The target was an RloB-like protein from Weeksellaceae: MRFPNCLTLTLMEMARRINHREIKKKSAIIVDGETEKWYLTALARIEQPKYFDIKPDLVSRKDIQTCFYDLKEKLQVYDKVIWIVDLDVLLAQENSAGKGGETPLKKFLRLKEEFVKKYTNDKLEILINNPCLEYWFLLHFQETAKPYKGCSQVHKELKKHFPEYEKKEDFFVRKNIYNRLKSNLATAIKSAEKIGEFNKENEEMSVAEIYKLFHFLNIEL

The starting binder was a nanobody, numbered here sequentially along its chain: DVQLVESGGGVVQPGGSLRLSCVASGYTFDIYIMGWYRQAPGKEREKVAHIYSDGYTKYADSAKGRFTISRDESKNTVYLQMNSLRPEDTAAYYCRASAGIGNKPYWGQGTLVTVSS

A model of the two together, with the target as the first chain:
């Protein structure tokens, strides 16, 4: 069975748009899968964020080390890089043991800490969704910190609250899932903030750090 | 804050059994995971067993087949039944709870288990 490729969304240099009078810094958003790409495309169509442009940027499947190598390359081109991680998917892609019997999670966290120390918050954000993006959707309907054991369990719970939900591009983009969820967005952000950030000492707990994206984009709630 | 009080530790011969208990009390939160960790002298603390609020259980390889985690929701108590104990199981055993607010763990004070002849 093939896992989805890492997908990169690129924010275009605002200086390329004649109707803007300021030269603004370029930002890139890197995503792990098709659903993240579709969600952000839907978001961009509704919010039209300033200095933020989502483009499909398909990358081949990569192990954890290769994903960080790609991140390093993006950091040389863009003023800010935001990587949105579906933790369950990223860890499942890793098929080799790290040095000294290092688990995929330990490998990811070690590299993340290294990069975060090197590049500071104004250059780099790595936003973890554990287990996956659908947990973020669930928070639009229910404040829960339940530690879901995988994305399929989250999907079943989401369908109880959002029965029309379909994991298809048509539902996400043309029918615009973001707009359908928008009335609950402020609640979802508040819930995600309250639940908190990924903590390696509490790694089983669900988190949706994607809420921070809305602060970076200055989206009006 | 959640308070966790362990009991049931002691000295036992190899091949013997012990049952550890952990009683949770304090402020009311949704506690989603309770579990046991252990730390032998000179070693890092390691996960032994977890039980989720829905009854799902997960075990470290070293515990699988010998240890059973269970809970009594009416008493806010989690148990670790340890059978076929080996000298390698000698450690301080800590109860741990994961709640949904602030994404931080809570720890008990520990109870000592010694397996020796």
């Amino acid at each position: 069975m093939r896992f989805p490729n890492c997908l990169t969304l690129t924010l275009m240099e605002m200086a390329r748009r004649i109707n803007h009078r300021e030269i603004k810094k370029k930002s890139a958003i890197i995503v792990d899968g098709e659903t993240e790409k579709w969600y952000l495309t839907a978001l961009a169509r509704i919010e039209q964020p300033k200095y933020f442009d989502i483009k499909p940027d398909l990358v081949s499947r990569k192990d954890i080390q290769t994903c960080f190598y790609d991140l390093k390359e993006k950091l040389q081109v863009y003023d800010k890089v935001i990587w949105i991680v579906d933790l369950d998917v990223l860890l499942a892609q890793e098929n080799s043991a790290g040095k000294g019997g290092e688990t995929p999670l330990k490998k990811f966290l070690r590299l993340k800490e290294e990069f975060v120390k090197k590049y500071t918050n104004d250059k780099l954000e790595i936003l973890i969704n554990n287990p996956c993006l659908e947990y973020w959707f669930l928070l639009h309907f229910q404040e829960t910190a339940k530690p879901y054991k995988g994305c399929s369990q989250v999907h079943k719970e989401l369908k109880k609250h959002f029965p029309e939900y379909e994991k298809k591009e048509d539902f996400f983009v043309r029918k615009n899932i973001y707009n359908r969820l928008k009335s609950n967005l402020a609640t979802a952000i508040k819930s995600a903030e309250k639940i908190g950030e990924f903590n390696k000492e509490n790694e089983e707990m669900s988190v949706a750090e994607i809420y921070k994206l809305f602060h970076f984009l200055n989206i009006e709630l | 804050d959640v308070q966790l009080v362990e009991s049931g530790g002691g000295v036992v011969q190899p091949g013997g059994s012990l049952r550890l208990s952990c009683v949770a009390s304090g402020y009311t939160f949704d506690i989603y995971i309770m579990g046991w960790y252990r730390q032998a002298p000179g070693k890092e603390r390691e996960k032994v067993a977890h039980i989720y609020s829905d009854g799902y259980t997960k075990y470290a390889d070293s515990a699988k087949g010998r240890f059973t985690i269970s809970r009594d929701e009416s008493k806010n108590t989690v148990y670790l039944q340890m059978n076929s104990l080996r000298p390698e199981d000698t450690a301080a055993y800590y109860c741990r709870a994961s709640a949904g607010i602030g994404n931080k763990p809570y720890w008990g004070q520990g109870t000592l288990v010694t397996v020796s002849s």

The site consisted mostly of two loop regions of the target, Thr144 to Lys149 and Gly196 to Val207, with helical Lys194 and Ile195 alongside. The binder's CDR1 lay against Pro147 and Met205, CDR2 met Lys149, framework Lys47 paired with Glu204, and CDR3 ran from Lys194 to Met205. All structures and binding outcomes here were predictions, with no affinity measurements behind them. Each variant was built on and compared with the incumbent, the best design up to that point.

The first mutation, Ser98→Arg, replaced a CDR3 serine that hydrogen-bonded to the target's Asn202 and rested on Met205. The variant was predicted to bind far more weakly. No reliable complex emerged, possibly because there was little room beyond a serine.

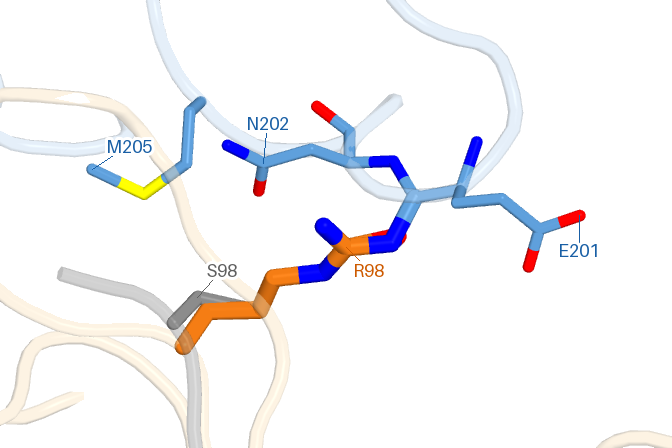
Ser98→Arg near Glu201, Asn202 and Met205, with the old side chain gray, the new one orange and target residues blue. Dashes in these pictures mark polar contacts in a single prediction; the text goes by what most predictions agree on, which may be fewer bonds.

Asp54→Ser + Gly102→Arg altered CDR2's salt-bridge partner for the target's Lys149 and a CDR3 glycine bonded backbone to backbone with Lys194. The calculation disfavored the pair and gave no dependable pose. Either the lost charge pair or a bulky cation near Lys194 could have been responsible.

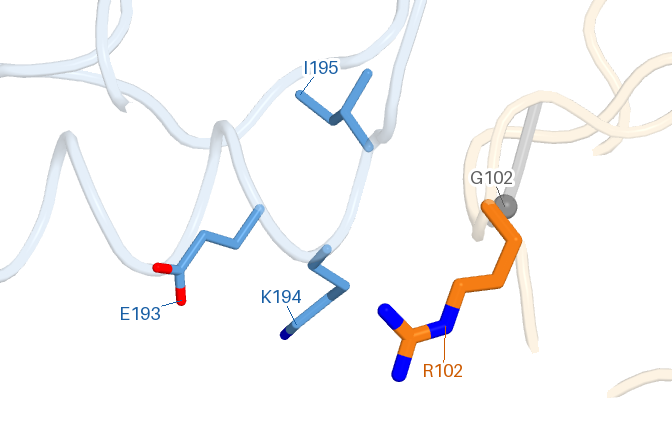
Gly102→Arg beside the target's Glu193, Lys194 and Ile195.

Ser98→Thr added a methyl group to the serine touching the target's Asn202 and Met205. This was expected to be a much weaker binder, and its placement was uncertain. Since threonine retains a hydroxyl, the result suggested a space too tight even for branching.

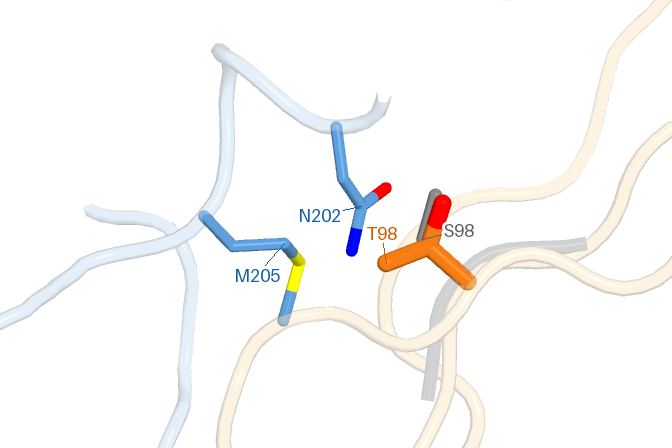
Ser98→Thr laid onto the incumbent's pose, with the target's Asn202 and Met205.

Arg96→Glu reversed the charge of a CDR3 residue that hydrogen-bonded to the target's Asn202 and the backbone of Glu201. The calculation strongly disfavored it, finding no convincing arrangement. Glutamate cannot donate those bonds and was probably repelled by the target's Glu201 and Glu204.

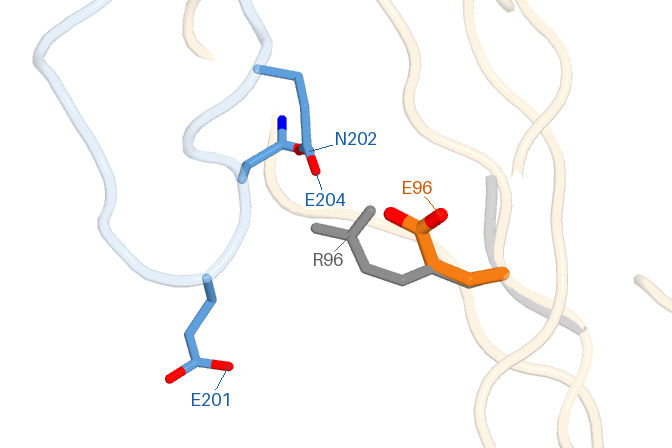
Arg96→Glu superimposed on the incumbent's pose, near the target's Glu201, Asn202 and Glu204.

Ala99→Asn enlarged a CDR3 residue that only grazed the target's Asn202 and Met205. Weaker binding was predicted. Asparagine remained just as peripheral, and the binder's Gly102 gained a backbone bond to Ile195, so the contacts did not explain the decline.

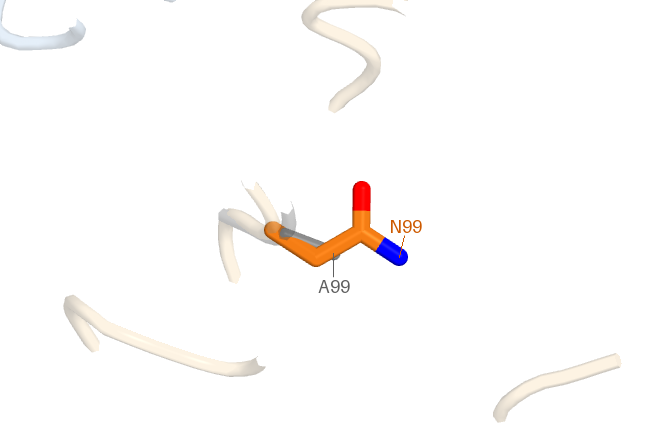
Ala99→Asn, with no target residue close enough to draw.

Asn103→Asp changed a CDR3 residue whose hydrogen bonds reached the target's Ile195, Glu197, Asn199 and Asn202, largely through backbone groups. The variant was predicted to bind much more weakly and could not be placed reliably. Aspartate has a similar shape, which pointed to the lost amide donor or the negative charge in an acidic loop.

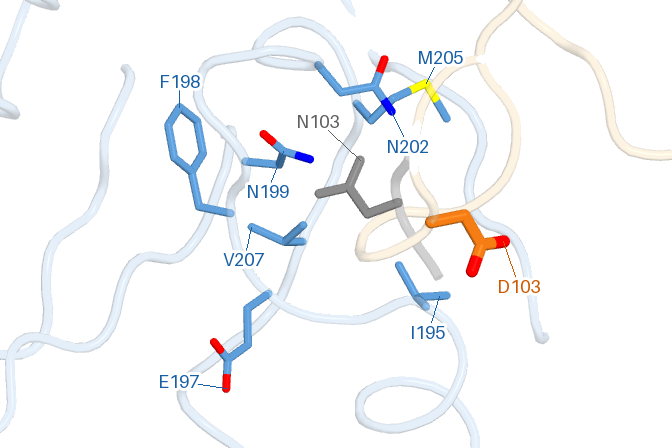
Asn103→Asp laid onto the incumbent's pose, among target residues including Glu197, Asn199 and Asn202.

Gly102→Arg + Asn103→Arg replaced both residues that tied CDR3 to the target's backbone around Lys194 and Ile195. The combination was heavily disfavored by the calculation, with no trustworthy pose. Two long side chains may have prevented close approach, though their effects could not be separated.

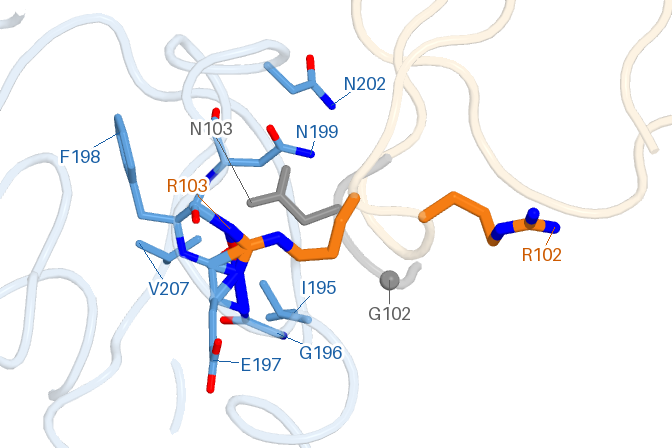
Gly102→Arg + Asn103→Arg beside the target's Ile195 to Asn199, Asn202 and Val207.

Gly102→Phe put a ring on the glycine bonded to the target's Lys194 backbone. A far weaker binder was expected, and no credible complex formed in the model. The loop probably needed glycine's small size or its conformational freedom.

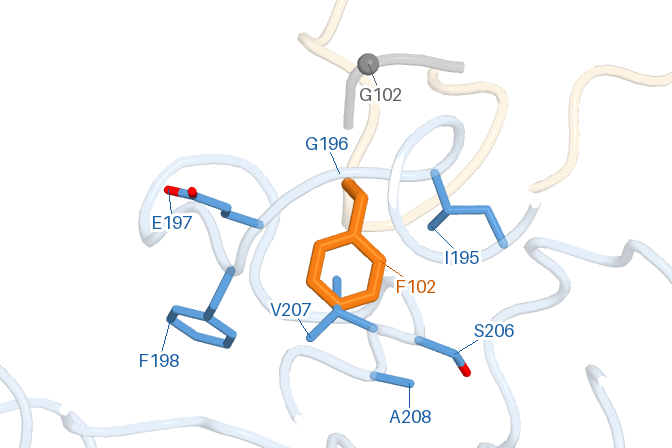
Gly102→Phe superimposed on the incumbent's pose, near the target's Ile195 to Phe198 and Ser206 to Ala208.

Ile101→Tyr exchanged a CDR3 side chain that leaned on the target's Lys194. The variant was predicted to bind more tightly and became the incumbent. Tyrosine hydrogen-bonded to Glu143 and lay against it, Ala145, Lys194 and Ile195, and the binder's Pro105 reached Glu201. However, the binder's Gly102 and Asn103 lost backbone bonds to Lys194 and Ile195, respectively. The position seemed to have room to spare, but these mixed changes left the cause of the gain unclear.

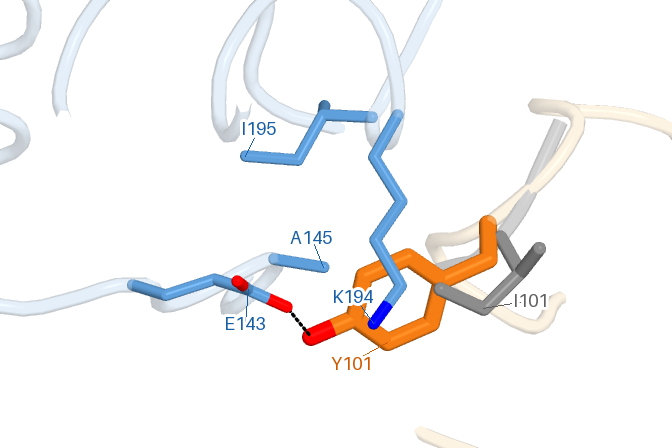
Ile101→Tyr with the target's Glu143, Ala145, Lys194 and Ile195.

Pro105→Ile replaced the CDR3 proline resting on the target's Glu201 and Asn202. The calculation favored it, and it was carried forward with Tyr101. Isoleucine kept both contacts, while CDR2 engaged the target's Glu204 through hydrogen bonds from His50 and Tyr52 and a salt bridge from Lys58. An aliphatic side chain without proline's constraint may have let the binder seat differently.

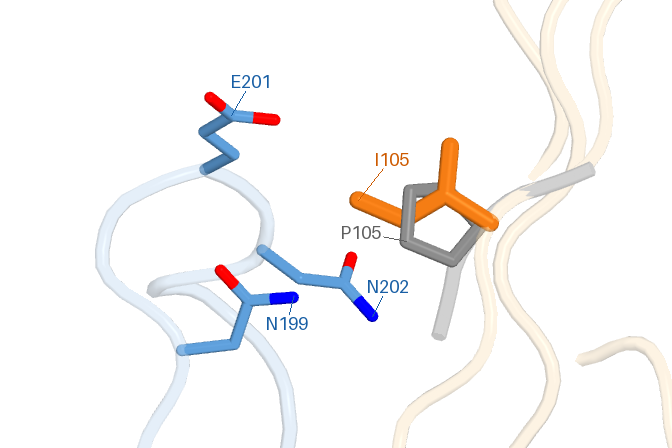
Pro105→Ile beside the target's Asn199, Glu201 and Asn202.

Gly102→Met changed a glycine that, in this incumbent, bonded to the backbones of the target's Lys194 and Ile195. The result was expected to be a weaker binder. Only the Lys194 bond survived, and the binder's Tyr101 lost touch with Glu143 and Ile195. Even a flexible side chain appeared to displace the loop.

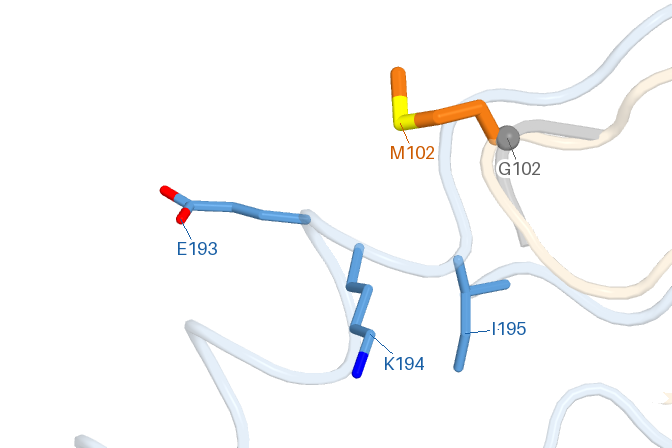
Gly102→Met near the target's Glu193, Lys194 and Ile195.

Ile105→His offered a polar ring in place of the isoleucine against the target's Glu201 and Asn202. It was disfavored by the calculation. Histidine contacted only Glu201, and the binder's Tyr52 and Lys58 lost their bonds to Glu204, supporting the idea that this position influenced how CDR2 sat.

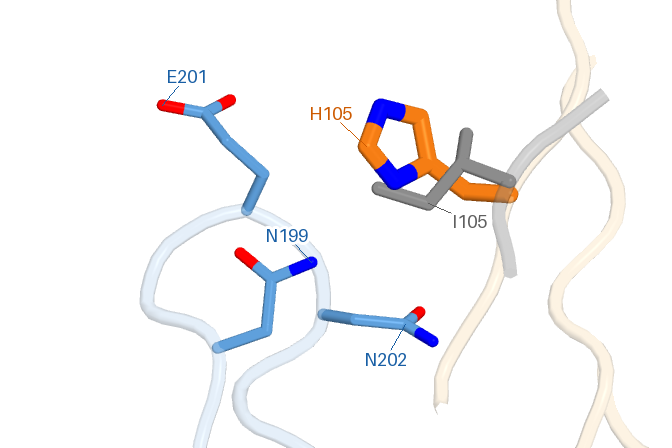
Ile105→His with the target's Asn199, Glu201 and Asn202.

Ala99→Ser added a hydroxyl to the alanine skimming the target's Asn202 and Met205. Predicted binding was essentially unchanged, so the incumbent stayed. Serine made no closer contact, and a new backbone bond from the binder's Asn103 to Asn199 perhaps offset the loss of Arg96's bond to Asn202.

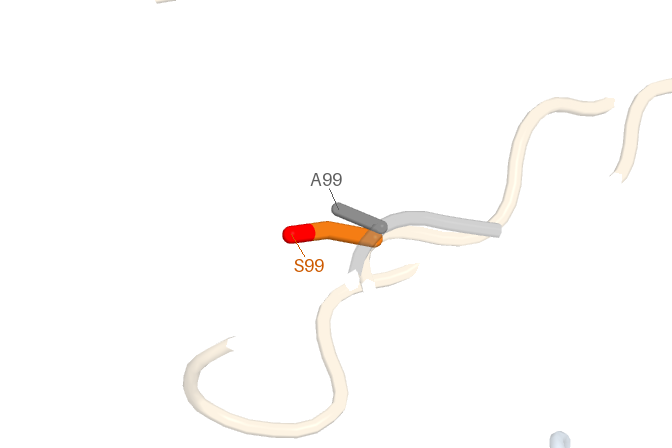
Ala99→Ser, with no target residue near enough to show.

Tyr32→Asp + Tyr52→Trp changed two aromatics: Tyr32 in CDR1 covered the target's Ala145, Lys146, Pro147 and Met205, while Tyr52 touched Pro147 and Lys149 and hydrogen-bonded to Glu204. The variant was predicted to bind far more weakly. Aspartate reached only Pro147. Tryptophan bonded to the Pro147 backbone but no longer to Glu204, and the binder's Lys58 also lost its salt bridge. Shrinking the nonpolar cover was a plausible cause, though neither mutation was tested alone.

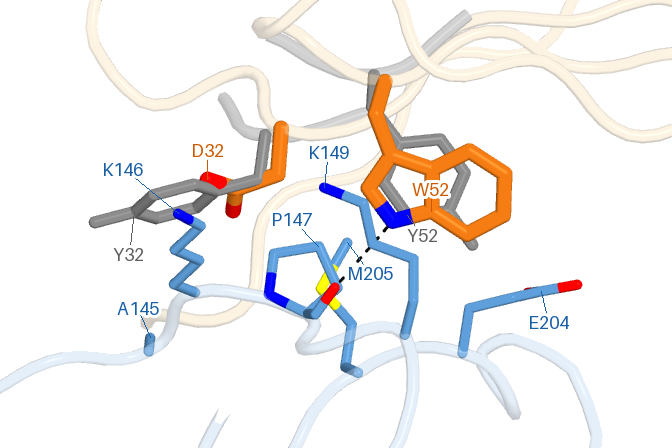
Tyr32→Asp + Tyr52→Trp around the target's Ala145 to Pro147, Lys149, Glu204 and Met205.

Tyr101→Phe removed the hydroxyl from the ring that bonded to the target's Glu143 and touched Lys194 and Ile195. The calculation rated it about level with the incumbent, which was retained. Phenylalanine contacted all three and Ala145, suggesting that the hydrogen bond contributed little.

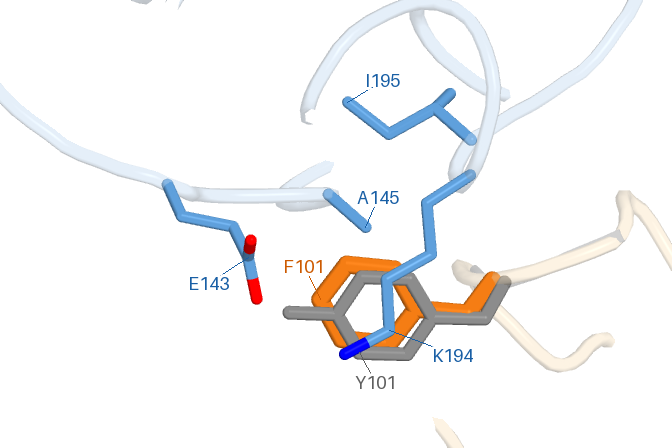
Tyr101→Phe against the target's Glu143, Ala145, Lys194 and Ile195.

Ala99→Ser + Tyr101→Val combined a change at the peripheral alanine with removal of the ring spanning the target's Glu143, Lys194 and Ile195. The pair was expected to be a stronger binder and became the incumbent. Serine remained marginal, valine touched only Lys194, and the binder's Tyr52 left Lys149, so the contacts did not explain the gain. Serine's neutrality on its own pointed to valine or the combination, but valine was never tested separately.

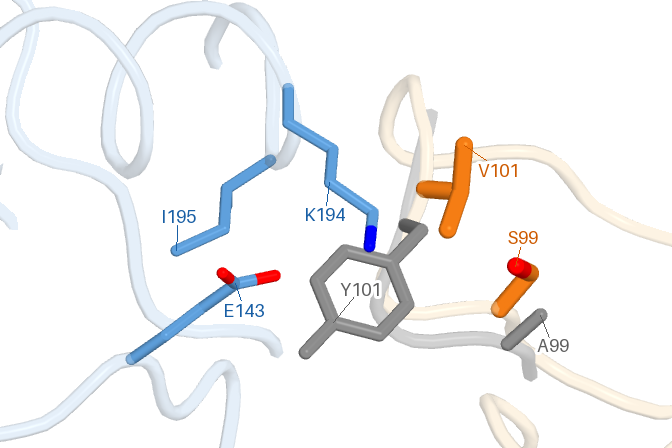
Ala99→Ser + Tyr101→Val with the target's Glu143, Lys194 and Ile195.

This was the best design overall, carrying Ala99→Ser + Ile101→Val + Pro105→Ile. It had a confidently modelled interface and was predicted to bind far more tightly than the start: DVQLVESGGGVVQPGGSLRLSCVASGYTFDIYIMGWYRQAPGKEREKVAHIYSDGYTKYADSAKGRFTISRDESKNTVYLQMNSLRPEDTAAYYCRASSGVGNKIYWGQGTLVTVSS

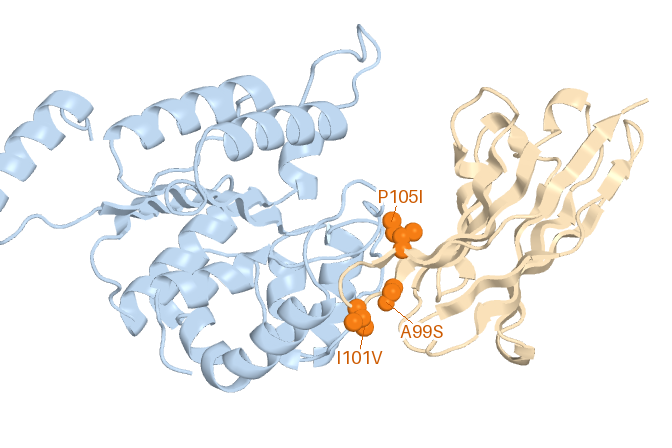
The final complex, target pale blue and binder pale orange, with side chains that differ from the start as orange spheres.

Against this target, the predictions favored a CDR3 fitted closely to the stretch from Lys194 to Met205. On the binder, that meant hydrogen-bond donor Arg96, small polar Ser98, Gly102 with no side chain and a neutral amide at Asn103. Aliphatic isoleucine was preferred to proline or histidine at 105. Position 101 accepted varied hydrophobic residues against the target's Lys194, doing best as valine alongside Ser99.

Elsewhere, the favored design kept the binder's Tyr32, Ile33 and Tyr52 around the target's Pro147, set Asp54 and Tyr56 against Lys149, and met Glu204 with Lys47, His50 and Lys58, although none of these was varied alone. The calculations argued against added bulk at binder positions 98 and 102, acidic residues at 96 and 103, asparagine at 99, and replacing Tyr32 and Tyr52 together with aspartate and tryptophan.